# Tuning a nanobody against an Actinomycetes carrier domain

The target is a carrier domain-containing protein from Actinomycetes.

Target sequence: MANSLSRDRLRSDIAGILGEDPTTISDDENLIDRGLDSIRLLMLTTRWQNDGFDIGFLDLADEPTIAAWAELTR

Starting nanobody, numbered sequentially along the chain: EVQLVESGGGLVQPGGSLTLSCAASGFTVSSLIMAWYRQAPGKKRELVAFITDGGSTVYMDSVKGRFTISRDNAKNSVYLQMNSLRAEDTAVYYCAAPSRETFKPSWGQGTLVTVSS

In silico complex, binder last:
């Protein structure tokens, strides 16, 4: 079982919850502008916390980009 | 103005129960997702459970089967029933209401739960 939440895992999970192709989402684009809402963010947080990653909803909401979230999960 | 006031924390022995309450003002609890978070000393604040505006509930695996989130619209309040408490449940518990525009939550002051023999 992988213990880190890699940028690839982030991209895949985010694309999945948005219903989009992972390759269409830029690392620096604002995920709220892509349609991420509070319930989708809480569902992602649920998944990641249950998998053992130490990540909180508040941290994710500050700068909602793949790049910023990758820094928090290292 | 949005205010959330948690109460119900205290000292309890392992296996015991507590009911946490969150009284809200400045908004209607049924119109937003409401969540409970907790923060143990030296750790990041973590999600515990949430209830959607439609009434669906979601729990972290660490508390599923032991904790129940509920909402009382008449009292504009959200509750967390905690059963079968363990030492690892020791934390400050926070009620939260995420903003639709920024996703940054409105927080209460927190209520301390200590589970110790």
């Amino acid at each position: 079982m992988a213990n880190s939440l890699s940028r690839d895992r982030l991209r895949s999970d985010i694309a999945g919850i948005l219903g989009e192709d992972p390759t269409t989402i830029s690392d620096d684009e604002n995920l709220i502008d892509r349609g991420l809402d509070s319930i989708r963010l809480l569902m992602l947080t649920t998944r990641w916390q249950n998998d053992g990653f130490d990540i909180g909803f508040l941290d994710l909401a500050d700068e909602p980009t793949i790049a910023a979230w990758a820094e928090l999960t290292r | 103005e949005v205010q959330l006031v948690e109460s119900g924390g205290g000292l309890v022995q392992p296996g015991g129960s507590l009911t946490l309450s969150c009284a809200a003002s400045g908004f209607t609890v049924s119109s937003l997702i409401m969540a409970w978070y907790r923060q143990a000393p030296g750790k990041k604040r973590e999600l515990v459970a949430f209830i959607t505006d439609g009434g669906s509930t979601v729990y972290m695996d660490s508390v599923k089967g032991r904790f129940t989130i509920s909402r009382d619209n008449a009292k504009n309040s959200v509750y967390l029933q905690m059963n079968s408490l363990r030492a690892e449940d020791t934390a400050v518990y926070y009620c939260a209401a995420p903003s639709r525009e920024t996703f940054k939550p409105s927080w209460g002051q927190g209520t301390l739960v200590t589970v110790s023999s």

All structures and outcomes here are computed predictions rather than measurements, and real binding may differ.

## 1. Ile33→Ser + Phe50→Val

Together, Ile33→Ser + Phe50→Val are predicted to diminish binding relative to the starting nanobody, our first baseline. Ile33 in CDR1 rests against the target's Ser38, Ile39 and Leu42, and Phe50 in CDR2 also covers Leu42. The mutant cannot be placed reliably, but smaller side chains probably leave this largely hydrophobic helix surface poorly covered.

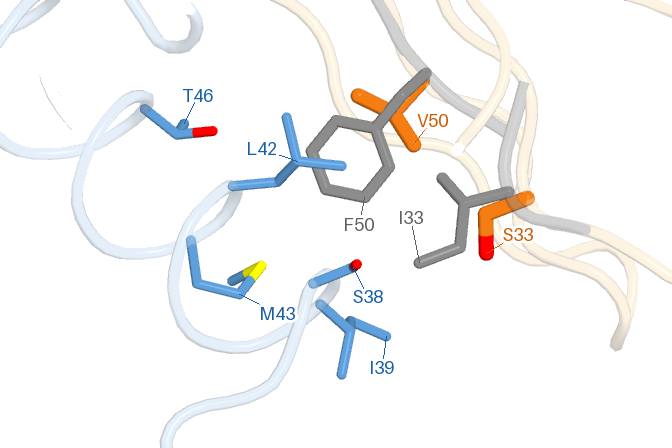
Ile33→Ser + Phe50→Val overlaid on the baseline pose, with old side chains in gray, new ones in orange, and target residues including Ser38, Ile39 and Leu42 in blue. Dashes in these pictures mark polar contacts in a single prediction; the text goes by what most predictions agree on, which may be fewer bonds.

## 2. Phe50→Thr + Phe103→Leu

The calculation disfavors Phe50→Thr + Phe103→Leu. In the baseline, Phe103 of CDR3 nestles among the target's Ile32, Leu36, Asp37, Ser38 and Leu41. The mutant gives up both that ring and the one over target Leu42, and its position becomes uncertain. Lost aromatic packing is a plausible cause, though either change could be responsible.

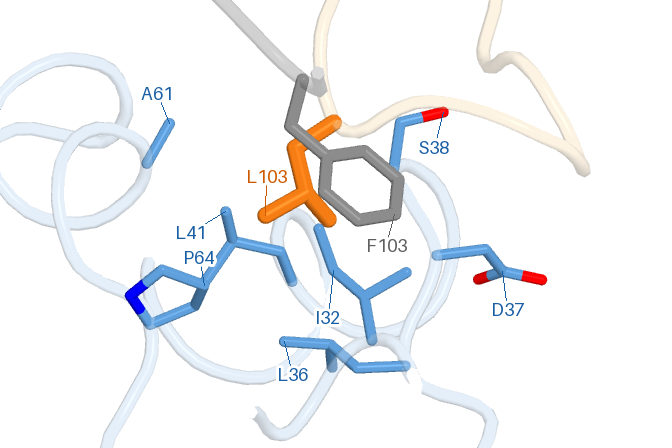
Phe103→Leu among target residues including Ile32, Leu36 and Leu41.

## 3. Phe103→Ser + Pro105→Gln

Predicted binding drops with Phe103→Ser + Pro105→Gln. Both changes put polar side chains at hydrophobic CDR3 contacts: Phe103 by the target's Ile32 and Leu41, and Pro105 against its Phe57 and Leu58. No dependable arrangement emerges, perhaps because these greasy surfaces offer serine and glutamine little in exchange for shedding water.

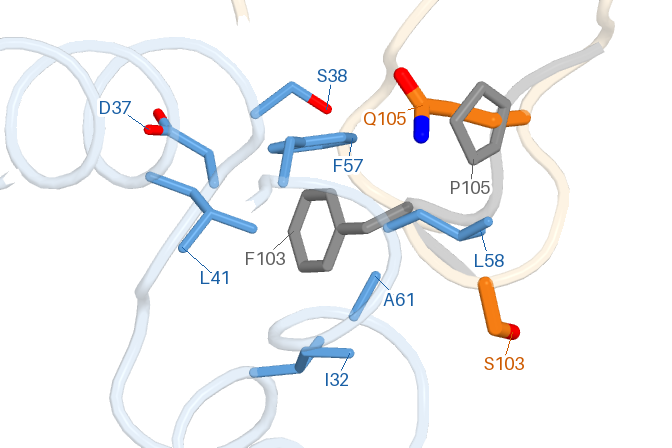
Phe103→Ser + Pro105→Gln overlaid on the baseline pose, near target Ile32, Leu41, Phe57 and Leu58.

## 4. Val58→Phe + Thr102→Ala

The mutant Val58→Phe + Thr102→Ala is disfavored. Val58 in CDR2 sits against the target's Thr46, while Thr102 in CDR3 only grazes target Ala61. A phenyl ring may be too bulky beside Thr46, but without a trustworthy model of this complex, that remains a guess.

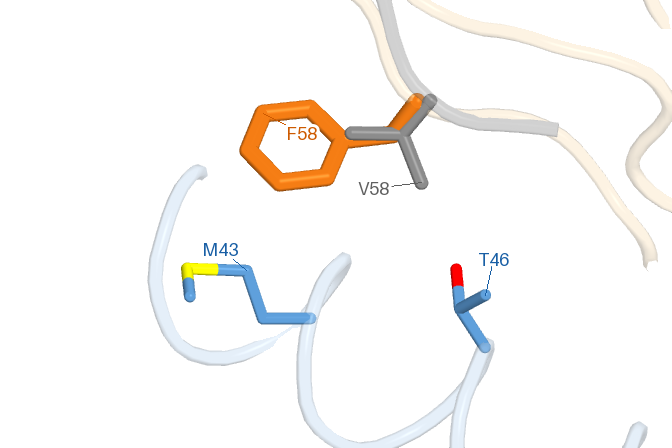
Val58→Phe beside target Met43 and Thr46.

## 5. Ile33→Asp + Phe50→Leu

Combining Ile33→Asp + Phe50→Leu is predicted to diminish binding. The original side chains share the target's Leu42, and the calculation cannot settle where their replacements go. Aspartate would bring a charge to a hydrophobic patch and leucine would offer less surface than phenylalanine, so both could contribute. The starting design remains the baseline.

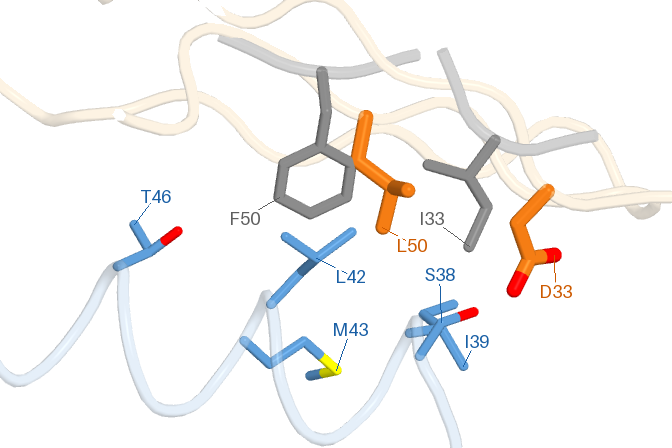
Ile33→Asp + Phe50→Leu near target Ser38, Ile39 and Leu42.

## 6. Pro98→Ile + Ser99→Ala

In CDR3, Pro98→Ile + Ser99→Ala is predicted to boost binding greatly. Ile98 keeps proline's contact with the target's Phe57. Where Ser99 only brushes target Ser38, Ala99 forms a backbone hydrogen bond with it.

The wider interface adjusts too. The nanobody's Arg100 and Lys44 gain salt bridges to target Asp37 and Asp54, respectively. Its Tyr37 shifts from target Phe57 to Leu58, and its Leu47 lets go of target Leu42 and Gln49. Removing proline's backbone constraint may let the loop settle better, although this mutant cannot separate the two changes. Both enter the baseline.

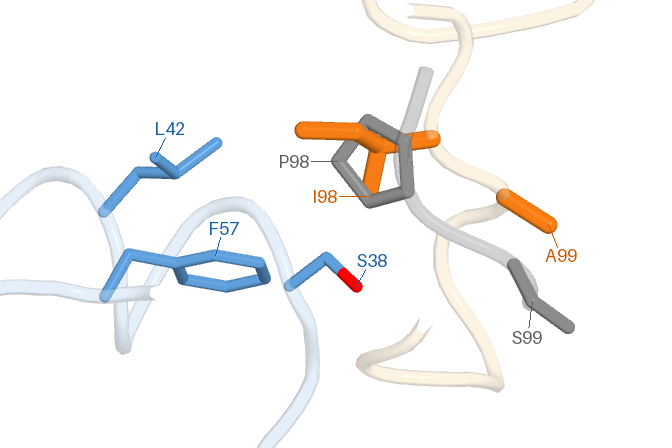
Pro98→Ile + Ser99→Ala with target Ser38, Leu42 and Phe57.

## 7. Leu32→Tyr + Glu101→Tyr

With Leu32→Tyr + Glu101→Tyr, predicted binding is essentially unchanged. Position 32 in CDR1 makes no lasting target contact with either side chain. In CDR3, Tyr101 gains packing against the target's Asp37, as does neighboring Arg100. The added contact brings no evident benefit, and neither change is kept.

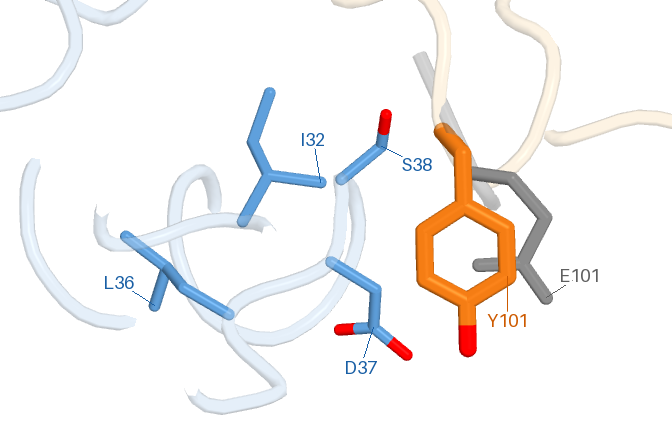
Glu101→Tyr near target Ile32, Leu36, Asp37 and Ser38.

## 8. Leu32→Phe + Thr102→Ser

The calculation favors Leu32→Phe + Thr102→Ser, and this mutant becomes the baseline. The nanobody's Phe32 has no stable contact with the target, just like the leucine it replaces, and Ser102 preserves threonine's backbone hydrogen bond with target Ser38. The contacts do not explain the gain or reveal which change supplies it.

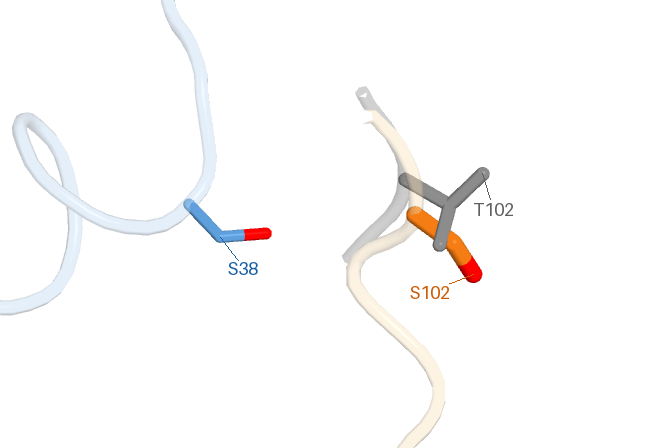
Thr102→Ser beside target Ser38.

## 9. Pro105→Val

On its own, Pro105→Val is predicted to boost binding. Pro105 leans on the target's Leu58, whereas valine only skims Phe57 and Leu58. Elsewhere in CDR3, however, Ile98 now reaches target Leu42 and Arg100 presses against target Asp37. The benefit may therefore be indirect, with the loop seating better once this proline is gone. Val105 joins the baseline.

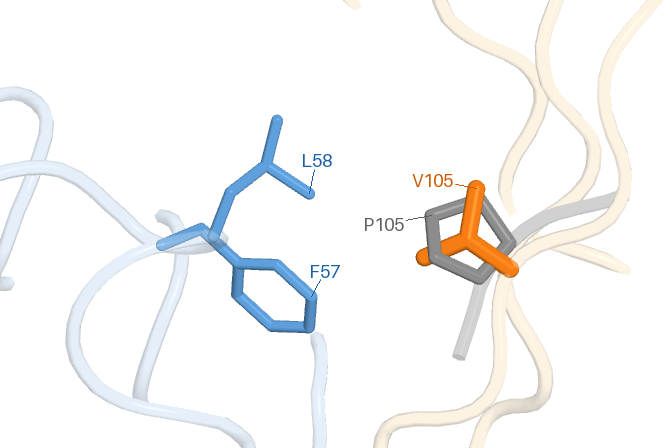
Pro105→Val beside target Phe57 and Leu58.

## 10. Thr28→Ser

Thr28→Ser makes little difference to the prediction. Neither residue at this CDR1 position engages the target consistently, so the lost methyl group probably has no role at the interface. The baseline keeps threonine.

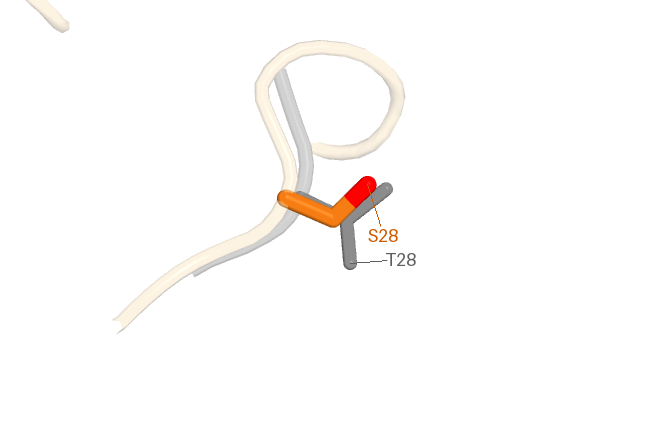
Thr28→Ser, with no target residue close enough to show.

## 11. Arg100→His

The calculation is indifferent to Arg100→His. Histidine loses arginine's salt bridge and packing with the target's Asp37. It retains the contact with target Ile39 and the backbone-to-backbone hydrogen bond with Ser38, and adds further hydrogen bonding to that serine. Either the salt bridge is worth little or the new bonding compensates. Arg100 stays.

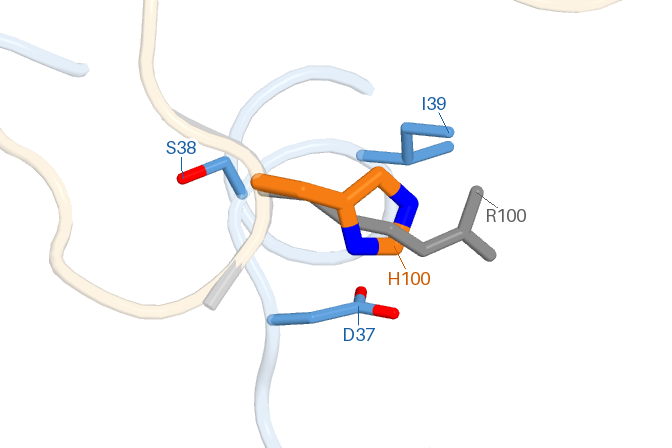
Arg100→His with target Asp37, Ser38 and Ile39.

## 12. Ile33→Leu + Arg100→Met

Binding is predicted to diminish with Ile33→Leu + Arg100→Met. Leu33 still touches the target's Ser38 and Ile39 but misses Leu42. Met100 holds on to target Ser38 and Ile39, yet loses Asp37 without the extra hydrogen bonding seen with histidine. The cost could come from leucine's different branching, from that uncompensated loss, or from both.

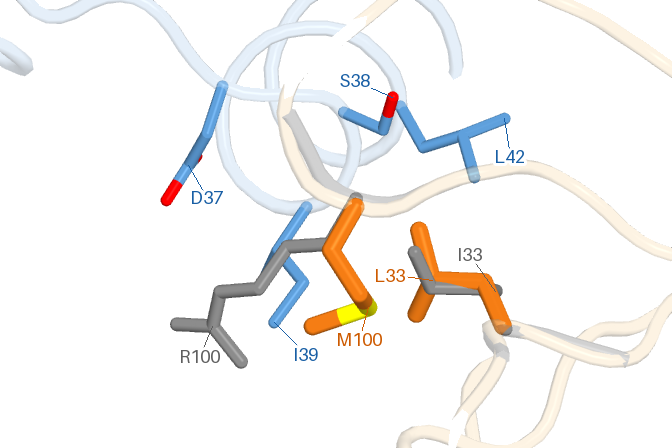
Ile33→Leu + Arg100→Met with target Asp37, Ser38, Ile39 and Leu42.

## 13. Ile33→Met

The single change Ile33→Met is strongly disfavored. Methionine maintains contact with the target's Ile39 and Leu42 but no longer rests on Ser38. Since nothing else is altered, hydrophobicity alone appears insufficient at this CDR1 position. Compact, beta-branched isoleucine probably fits the helix in a way that a longer, more flexible chain cannot.

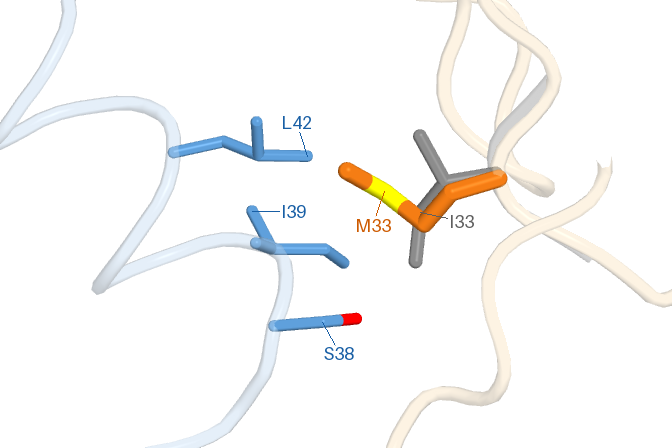
Ile33→Met against target Ser38, Ile39 and Leu42.

## 14. Glu101→Tyr + Lys104→Thr

Predicted binding holds about level with Glu101→Tyr + Lys104→Thr, and the baseline stands. In CDR3, Glu101 grazes the target's Ile32, tyrosine merely adds a light touch on Asp37, and position 104 has no steady partner before or after. The nanobody's Ile33 also slips off target Leu42, a hint that this contact alone does not account for isoleucine's value.

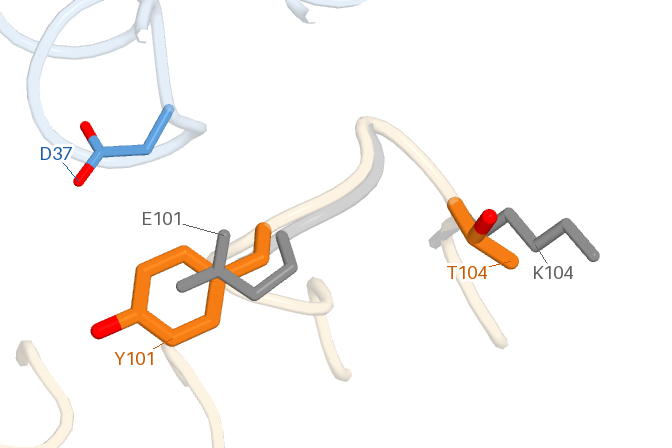
Glu101→Tyr + Lys104→Thr with target Asp37.

## 15. Asp53→Phe + Phe103→Val

The pair Asp53→Phe + Phe103→Val is predicted to diminish binding sharply. In the baseline, Phe103 fills a pocket lined by the target's Ile32, Leu36, Asp37, Ser38, Leu41, Phe57, Ala61 and Pro64. Valine reaches only Phe57 and Ala61, and the nanobody's Arg100 loses its packing against target Asp37 and Ile39.

The change at position 53 in CDR2 forfeits just a glancing touch on target Ile39. An underfilled pocket is thus the likelier cause, though it is not tested alone.

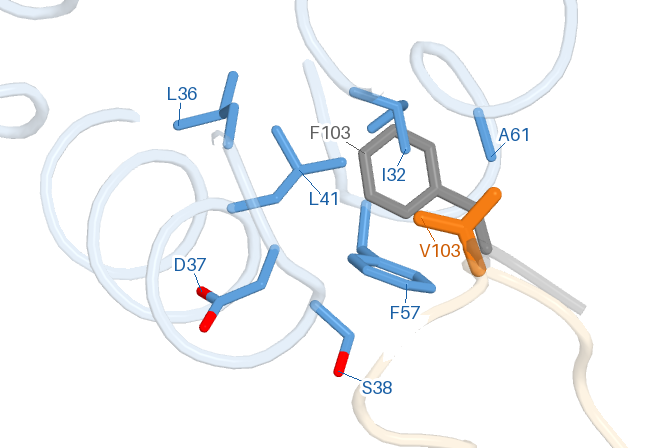
Phe103→Val among target residues including Ile32, Leu41, Phe57 and Ala61.

## 16. Ala99→Arg + Arg100→Asp

Ala99→Arg + Arg100→Asp is disfavored by the calculation. Both CDR3 positions keep their backbone hydrogen bonds with the target's Ser38, and Asp100 still touches target Ile39. However, the salt bridge and packing with target Asp37 disappear, while Arg99 finds no new partner. Repulsion between the two aspartates is plausible, as is a cost from arginine's bulk at 99.

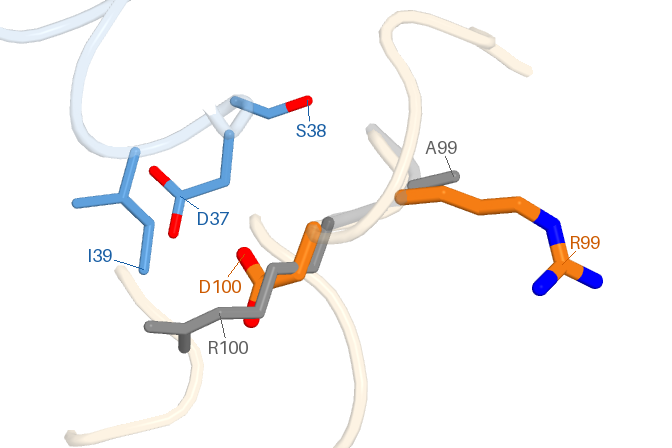
Ala99→Arg + Arg100→Asp near target Asp37, Ser38 and Ile39.

## 17. Ile98→Pro + Val105→Pro

Restoring the original prolines with Ile98→Pro + Val105→Pro greatly diminishes predicted binding. Pro105 regains the target's Leu58, but Pro98 touches only Phe57 and misses Leu42. The nanobody's Arg100 also parts from target Asp37, and its Thr52 from target Ile39.

These scattered losses suggest that the prolines hold CDR3 in a less suitable shape. The drop is larger than the gain from Pro105→Val alone, which hints that position 98 matters too.

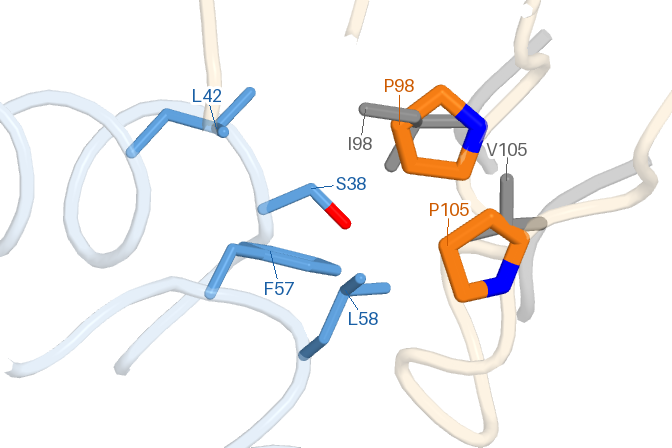
Ile98→Pro + Val105→Pro with target Ser38, Leu42, Phe57 and Leu58.

## 18. Ala99→Val

Ala99→Val is neither favored nor disfavored. The backbone hydrogen bond with the target's Ser38 persists, and the larger side chain picks up nothing new. This CDR3 position seems to work mainly through its backbone, with room for either small residue. Alanine is retained.

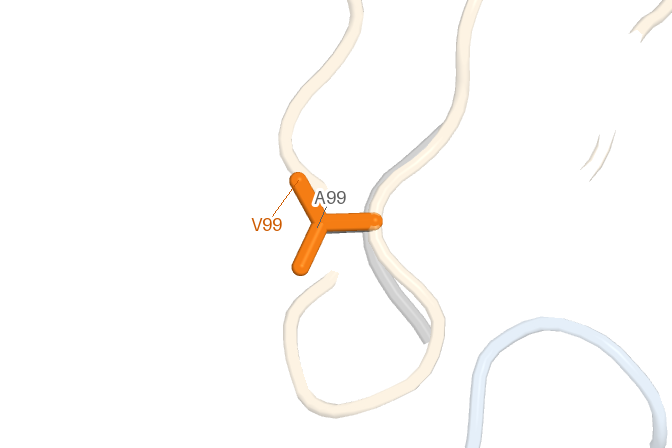
Ala99→Val, with no target residue near enough to be drawn.

## 19. Ile98→Arg + Phe103→Val

The calculation strongly disfavors Ile98→Arg + Phe103→Val. Arg98 leaves the target's Phe57, lies along Ser38 and Leu42, and forms a salt bridge with Asp59, while the nanobody's Lys44 loses its own bridge to that aspartate. Val103 keeps only target Ile32 and Leu41 from the pocket.

The nanobody's Arg100 and Trp107 also lose their packing on target Ile39 and Leu58, respectively. New framework contacts from Lys44 and Leu47 apparently cannot make up for the disrupted hydrophobic packing. Either change could contribute, and neither is kept.

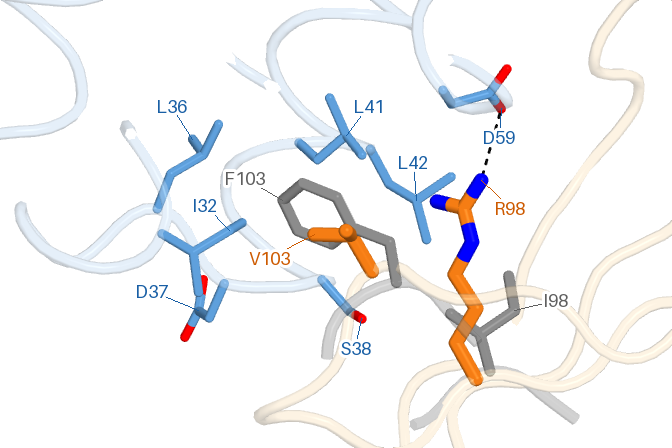
Ile98→Arg + Phe103→Val near target Ile32, Leu41, Leu42 and Asp59.

## What this target wants from a binder

The best design is mutant 9, which carries Leu32→Phe + Pro98→Ile + Ser99→Ala + Thr102→Ser + Pro105→Val. The calculation strongly favors it over the start and models its interface with confidence.

Final sequence: EVQLVESGGGLVQPGGSLTLSCAASGFTVSSFIMAWYRQAPGKKRELVAFITDGGSTVYMDSVKGRFTISRDNAKNSVYLQMNSLRAEDTAVYYCAAIARESFKVSWGQGTLVTVSS

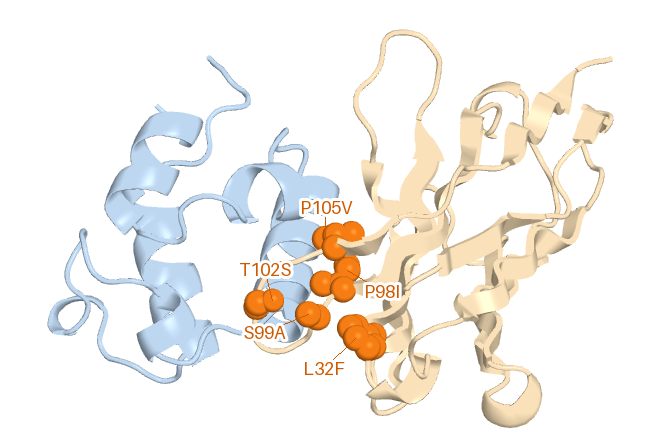
The final complex, with the target in pale blue, the nanobody in pale orange, and side chains that differ from the start as orange spheres.

The predictions favor closely fitted hydrophobic side chains at the center of the interface. On the nanobody, that means an aromatic Phe103 in the pocket around target Ile32, Leu41 and Phe57, and a beta-branched Ile33 against target Ser38, Ile39 and Leu42. Ile98 spans target Leu42 and Phe57, while Phe50 adds cover over Leu42. Every mutant that replaces Phe50 or Phe103 fares worse, although each also carries a second change.

They also favor a CDR3 without prolines at 98 and 105, in which residues 99, 100 and 102 engage target Ser38 through backbone hydrogen bonds. Alanine or valine suits position 99, and arginine or histidine suits 100. Framework residues complete the modelled interface, though none is varied here: Tyr37 and Trp107 on target Leu58, Lys44 with target Asp54 and Asp59, Met60 on target Thr46 and Gln49, and Asp61 with target Asn50.

The changes to avoid, according to the calculation, are shrinking the nanobody's Phe50 or Phe103, replacing Ile33 even with another hydrophobic residue, restoring the prolines, and probably placing an acidic residue at 100 beside target Asp37. Nanobody positions 28, 101 and 104 tolerate the replacements tried, but show no predicted gain from them.